# A nanobody against a Glomeromycetes ribosomal protein/NADH dehydrogenase domain-containing protein

The starting design was a 120-residue nanobody (VHH) that lay against a helix and neighboring loops of its target, a ribosomal protein/NADH dehydrogenase domain-containing protein from Glomeromycetes. All structures and outcomes here were computed, and none was tested experimentally.

Target sequence: MSKNIVKKIPISNLSRKIIDLRTGLGAVKLKPVVKKISLVYSVKNDNAGARYFKKENLPRIIYNNPGLPIEVSVLKEKGVKPTLTIEFDNSKDEIIDLTKKMSEDICIEFIQITDAKPAILI

Starting nanobody: EVQLAESGGGLVEPGGSLRLSCAASGRISRILSMGWGRQAPGKQRELVATIRSSGRIRYVDSVKGRFTISRDNAKNTVYLQMNSLKPEDTAVYYCNALYYDANGGFDSSWGQGTQVTVSS

Structure prediction before any mutation:
């Protein structure tokens, strides 16, 4: 999709947001074998890594992989193990245990497990 | 922009050992992960060992207990000590890095590869 400039929109702030979405950690293209991603965590646990992954890294994954099903479940129960599940075509699901991981580590592990490539810069 | 220089490959008998090294250079603001992938003829490249900036290490099951990854942060260098080598370890071994470049952009790089051949 071409990047058309719309004359009536303030371009500088939008351009910075798009650059971040295309270049930050999580700005990757996933292989077609990746069918779905599911993030689960509870507000009742100390899950800062999962929360920051949802806030900081996941938007970049969404932006660069349009049409990929991504589900986020933020629960209120105690004892919920925070997980990131990756469903693959023709292979077993991969489940990443997010317990005590920082968002950067979560995202790096996701990139390595999915064999994702950095998104193409403009 | 970022260069990865591998060395240490060669021909070795089954049960033998090799030590690979890889130095990263170029416009890097921060390394996130370094590691090693391998590609045997007719197969896809697979990551076999990684070490993250946090110190977290990961191996694939087929090399656990035989391969050891380590790093020297002052030199941006990682090492792979490969012991008890088997013919199925024969592959081109590629260094990999995940990093932020000097402009703060996320990127990854692969080296040119070094051949490891395990043959009787």
């Amino acid at each position: 999709m071409s990047k058309n400039i719309v004359k009536k929109i303030p371009i500088s702030n939008l351009s910075r947001k798009i650059i971040d979405l295309r270049t930050g950690l999580g700005a990757v293209k996933l292989k077609p074998v990746v069918k779905k991603i599911s993030l689960v965590y509870s507000v009742k646990n100390d899950n800062a890594g999962a929360r920051y992954f949802k806030k900081e890294n996941l938007p970049r994954i969404i932006y660069n992989n349009p049409g990929l099903p991504i589900e986020v479940s933020v629960l209120k129960e105690k004892g919920v193990k925070p997980t990131l599940t990756i469903e693959f075509d023709n292979s077993k699901d991969e489940i990443i245990d997010l317990t005590k991981k920082m968002s950067e580590d979560i995202c790096i592990e996701f990139i390595q497990i999915t064999d994702a490539k950095p998104a193409i810069l403009i | 922009e970022v260069q990865l220089a591998e060395s240490g490959g060669g021909l070795v008998e089954p049960g033998g050992s090799l030590r690979l090294s890889c130095a990263a250079s170029g416009r890097i603001s921060r390394i996130l992960s370094m590691g090693w992938g391998r590609q045997a003829p007719g197969k896809q490249r697979e990551l076999v060992a990684t070490i993250r900036s946090s110190g977290r290490i990961r191996y694939v099951d087929s090399v656990k207990g035989r391969f050891t990854i380590s790093r020297d942060n002052a030199k941006n260098t990682v090492y792979l000590q490969m012991n008890s080598l088997k013919p199925e370890d024969t592959a081109v071994y590629y260094c990999n890095a995940l990093y932020y470049d000097a402009n703060g952009g996320f990127d990854s790089s692969w080296g040119q590869g070094t051949q490891v051949t395990v043959s009787s």

Residues are numbered sequentially along each chain, without an antibody numbering scheme. CDR1 and CDR2 met the target helix running from Glu104 to Ile113, largely through salt bridges and hydrogen bonds. In CDR3, Phe106 rested among the target's Leu25, Val28, Ile111 and Pro118. Each round altered the best design so far, called the template, and was compared with it.

## Round 1: Arg30His and Ser54Arg

Arg30 in CDR1 formed a salt bridge with target Glu104, and Ser54 in CDR2 hydrogen-bonded to target Asp105. Replacing both was computed to be strongly unfavorable. The variant could not be placed reliably on the target. Histidine is shorter than arginine and mostly uncharged, while arginine may have crowded the serine's site, but either substitution could have been responsible.

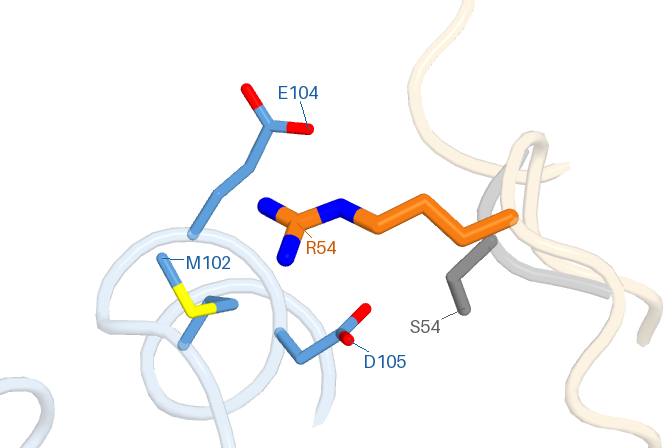
Ser54Arg, laid onto the template's pose near target Met102, Glu104 and Asp105, with the old side chain gray, the new one orange and target residues blue. The close-ups each come from a single predicted structure, whose polar contacts are dashed; a bond that most other predictions lack is treated as absent in the text.

## Round 2: Ser54Tyr and Phe106Leu

The nanobody's Ser54 bonded to target Asp105, while Phe106 occupied the hydrophobic site and made a backbone hydrogen bond with target Thr23. This variant was far less likely to bind, by the model. Again no dependable pose emerged. Loss of the aromatic ring, added bulk at position 54, or both may have been the cause.

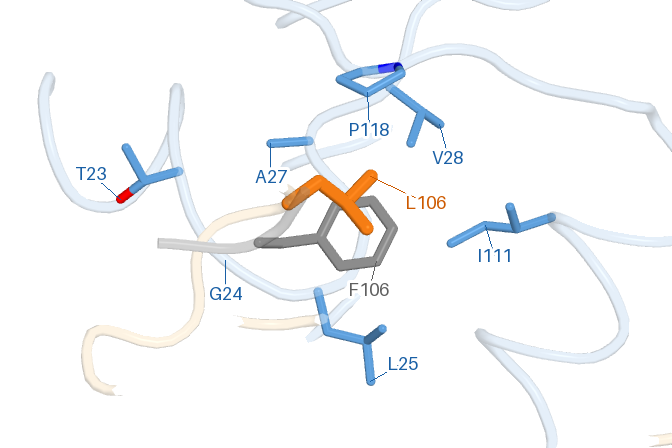
Phe106Leu beside target Leu25, Val28, Ile111 and Pro118.

## Round 3: Phe106Trp

Only Phe106, lying against target Leu25, Val28, Ile111 and Pro118, was changed. The predicted effect was positive, and the variant became the template. Tryptophan kept those contacts, extended to target Gly24, Ala27 and Lys117, and hydrogen-bonded to the backbone of Gly24 and Ala27. Its larger ring and NH donor probably suited a hydrophobic site edged by exposed backbone.

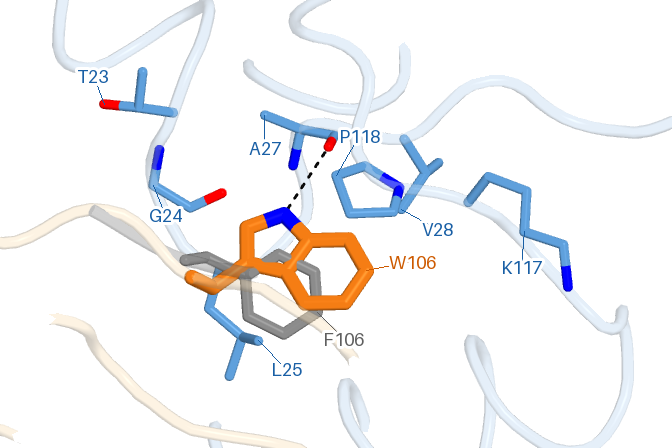
Phe106Trp among target Gly24, Leu25, Ala27, Val28 and Pro118.

## Round 4: Trp106Leu

Trp106 bridged the target's Thr23–Val28 loop and its Ile111 and Pro118. With leucine there, computed binding went down sharply. Leu106 retained only target Leu25 and made none of the hydrogen bonds. Hydrophobicity alone was evidently insufficient, and this substitution may also explain much of round 2.

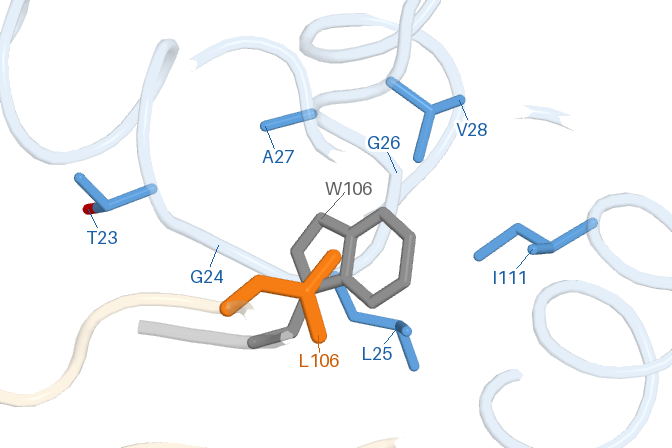
Trp106Leu near target Gly24, Leu25, Ala27, Val28 and Ile111.

## Round 5: Gly105Leu and Ser108Leu

In CDR3, Gly105 only grazed target Thr23, and Ser108 had little contact with target Pro118. The double substitution gave a better predicted binder and was carried forward. Leu105 settled against Thr23, Leu108 met target Ile111 and Asp115, and framework Arg45 gained a salt bridge with Asp115. The leucines probably buried more surface around the tryptophan, although their separate contributions were unknown.

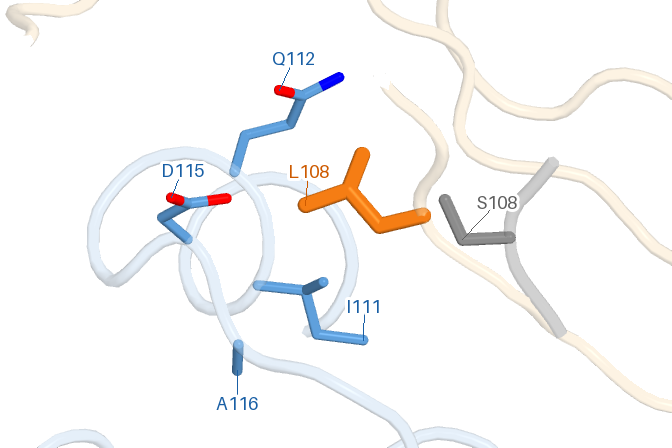
Ser108Leu beside target Ile111, Gln112, Asp115 and Ala116.

## Round 6: Trp106Lys and Leu108His

The nanobody's Trp106 and Leu108 both touched target Ile111, with the tryptophan also holding the loop around Leu25. The predicted effect was strongly negative, and no convincing complex formed. Putting charged and polar groups on this hydrophobic surface was probably costly; round 4 suggested that losing the tryptophan could suffice.

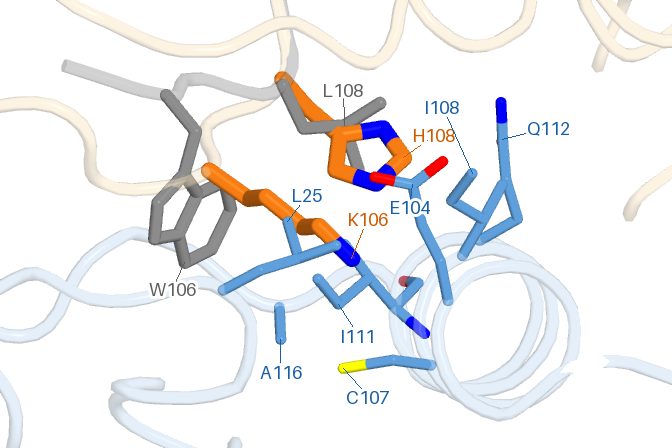
Trp106Lys and Leu108His, laid onto the template's pose near target Leu25, Ile108 and Ile111.

## Round 7: Arg30Tyr and Leu32Val

In CDR1, Arg30 paired with target Glu104, and Leu32 lay between target Leu25 and Ile108. The result was a much poorer predicted binder. Tyr30 found no lasting partner, and Val32 merely brushed Glu104 and Ile108. The lost salt bridge and the shorter hydrophobic side chain could both have contributed.

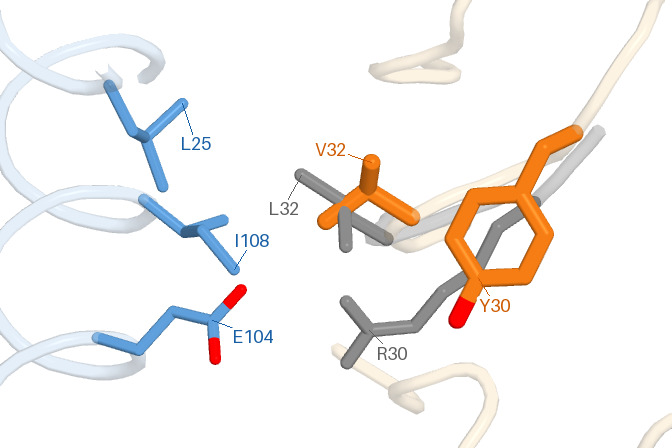
Arg30Tyr and Leu32Val near target Leu25, Glu104 and Ile108.

## Round 8: Arg58Lys and Tyr100Phe

Arg58 in CDR2 formed salt bridges with target Glu94 and Glu109 and touched Ile113, while Tyr100 in CDR3 skimmed target Leu25. Computed binding fell steeply. Phe100 packed against Leu25, but Lys58 kept only Glu109, and nanobody Thr50 and Asn96 lost contact with target Gln112. Arginine's broad charged group may have served better than lysine's, though neither substitution was tested alone.

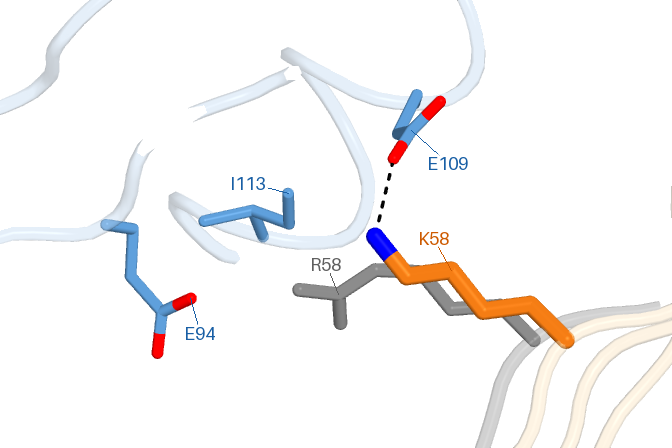
Arg58Lys with target Glu94, Glu109 and Ile113.

## Round 9: Leu32Phe and Leu105Arg

The nanobody's Leu32 contacted target Leu25 and Ile108, and its Leu105 contacted target Thr23. Together the substitutions were computed to be highly unfavorable. Phe32 additionally reached target Glu104 and Arg105 reached target Ile122, but nanobody Ser33 lost its bond to Gln112 and Arg45 its bridge to Asp115. The larger side chains may have shifted the nanobody at the expense of contacts elsewhere.

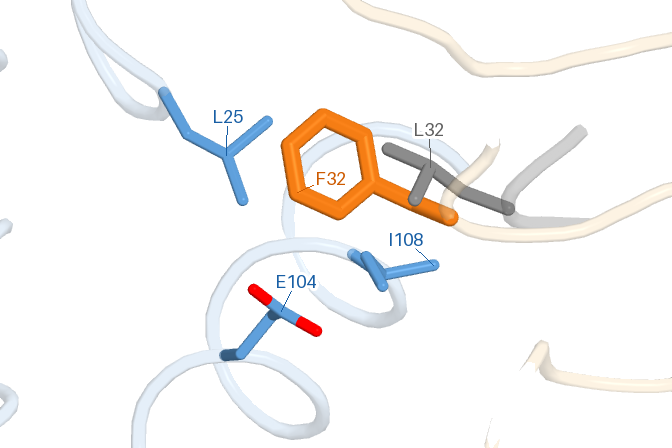
Leu32Phe beside target Leu25, Glu104 and Ile108.

## Round 10: Arg56Ser and Leu98Ile

Arg56 in CDR2 lay against target Lys101, and Leu98 in CDR3 against target Ile108 and Ile111. By the model, the variant was less likely to bind. Ser56 scarcely reached target Asp105, Ile98 exchanged its hydrophobic partners for target Gln112, and the nanobody's Arg45 again lost Asp115. Altered packing at position 98 was a plausible but unconfirmed cause.

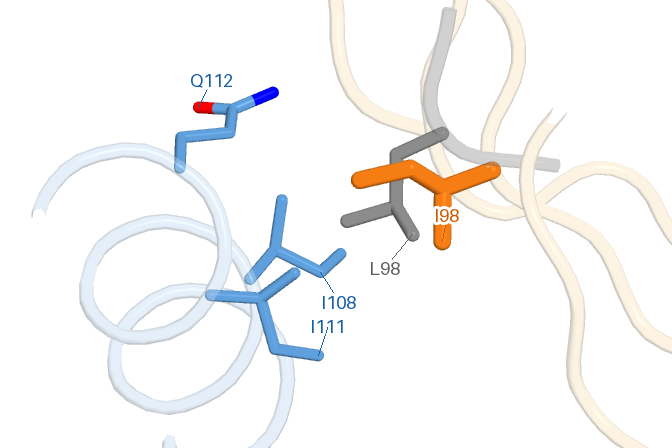
Leu98Ile near target Ile108, Ile111 and Gln112.

## Round 11: Arg52Phe and Leu98Val

Arg52 in CDR2 had formed a salt bridge with target Glu109 in the starting design, but now only packed against target Ile108, which nanobody Leu98 touched along with Ile111. Computed binding went up, making this the new template. Phe52 covered target Asp105, Ile108 and Glu109, while Val98 kept Ile108. Nanobody Arg56 gained salt bridges with Asp105 and Glu109, and Thr50 hydrogen-bonded to Gln112. The ring may have covered the helix better while Arg56 paired with its acids, but the credit belonged to the two substitutions jointly.

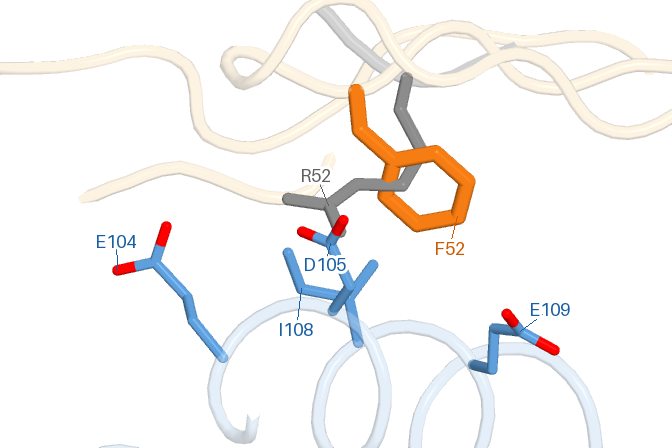
Arg52Phe against target Asp105, Ile108 and Glu109.

## Round 12: Thr50His and Ser54Leu

Thr50 and Ser54 in CDR2 hydrogen-bonded to target Gln112 and Asp105, respectively. Their replacement had a negative predicted effect. His50 preserved the bond to Gln112, whereas Leu54 lost Asp105 and only brushed target Met102. The missing serine hydroxyl was the likelier cause, consistent with rounds 1 and 2.

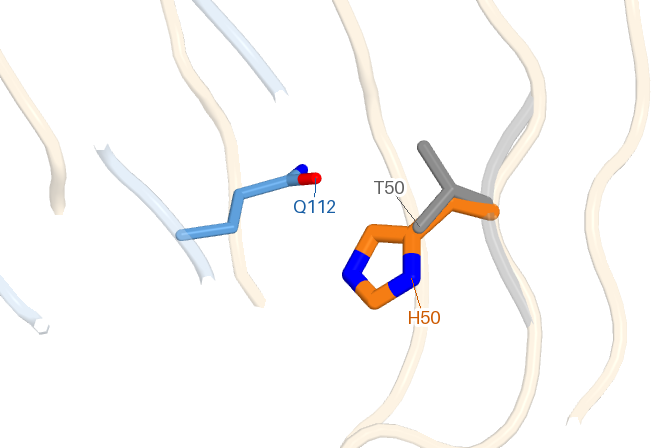
Thr50His beside target Gln112.

## Round 13: Leu32Tyr and Asn96Arg

The nanobody's Leu32 touched target Leu25 and Ile108, and Asn96 in CDR3 hydrogen-bonded to target Gln112. This pair made a far poorer predicted binder. Tyr32 added contact with target Glu104, but Arg96 lost the hydrogen bond, and framework Arg45 and Leu47 parted from target Asp115 and Ile113. Either side chain may have been too large for its place.

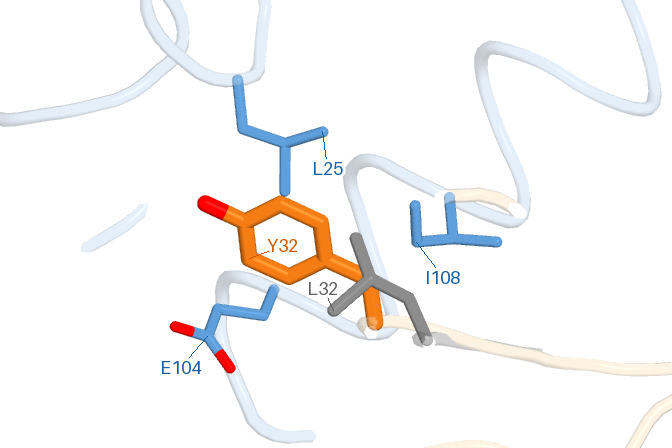
Leu32Tyr with target Leu25, Glu104 and Ile108.

## Round 14: Arg56Gly and Ala102Val

The nanobody's Arg56 bridged target Asp105 and Glu109 but sat near the like-charged Lys101; Ala102 in CDR3 had no persistent contact. Computed binding was essentially unchanged, and the template was kept. Neither new residue engaged the target steadily. Relief from repulsion may have offset the lost salt bridges, or those bridges may have contributed little.

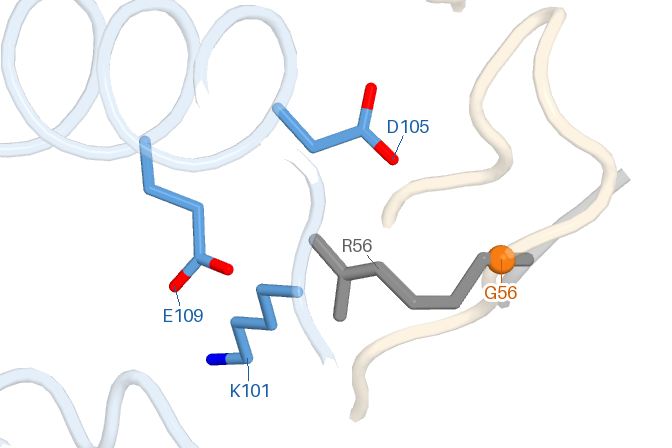
Arg56Gly near target Lys101, Asp105 and Glu109.

## Round 15: Leu32Phe

Leu32, still between target Leu25 and Ile108, was the sole residue replaced. The substitution was computed to be unfavorable. Phe32 again reached target Glu104, but nanobody Arg45 and Leu108 lost target Asp115, and Trp106 lost its bond to Gly24. Since valine and tyrosine had also appeared in poorer variants, leucine's size and shape seemed the best match among those tried.

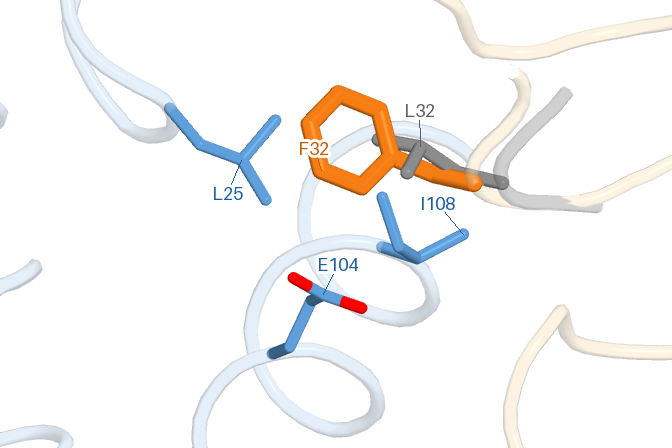
Leu32Phe among target Leu25, Glu104 and Ile108.

## The final design

The best design came from round 11 and carried Arg52Phe, Leu98Val, Gly105Leu, Phe106Trp and Ser108Leu. It was a far better predicted binder than the starting nanobody, with a confidently modelled interface.

Final nanobody: EVQLAESGGGLVEPGGSLRLSCAASGRISRILSMGWGRQAPGKQRELVATIFSSGRIRYVDSVKGRFTISRDNAKNTVYLQMNSLKPEDTAVYYCNAVYYDANGLWDLSWGQGTQVTVSS

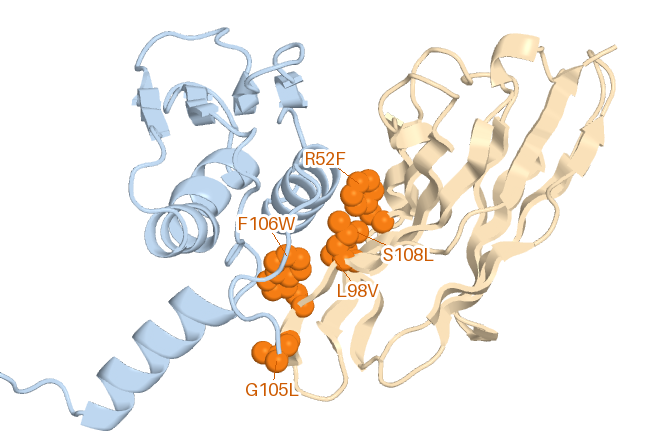
The whole final complex, with the target pale blue, the nanobody pale orange and side chains that differ from the start shown as orange spheres.

## What the predictions favor

The clearest preference was for tryptophan at nanobody position 106, filling the site formed by target Leu25, Val28, Ile111 and Pro118 and bonding to the loop backbone. Leucines at 105 and 108 were favored together beside it. Around target Ile108, the predictions favored leucine at nanobody position 32 and the pairing of Phe52 with Val98.

The polar contacts worth preserving, on less direct evidence, were nanobody Arg30 with target Glu104, Ser54 with Asp105, Arg58 with Glu109, Arg45 with Asp115, and Asn96 with Gln112. Arg56 appeared dispensable in the final design. The predictions argued against smaller or charged residues at nanobody position 106, aromatic rings at 32, and probably bulky replacements for Ser54. Extra contact at one position was a poor guide when it came with losses elsewhere in the interface.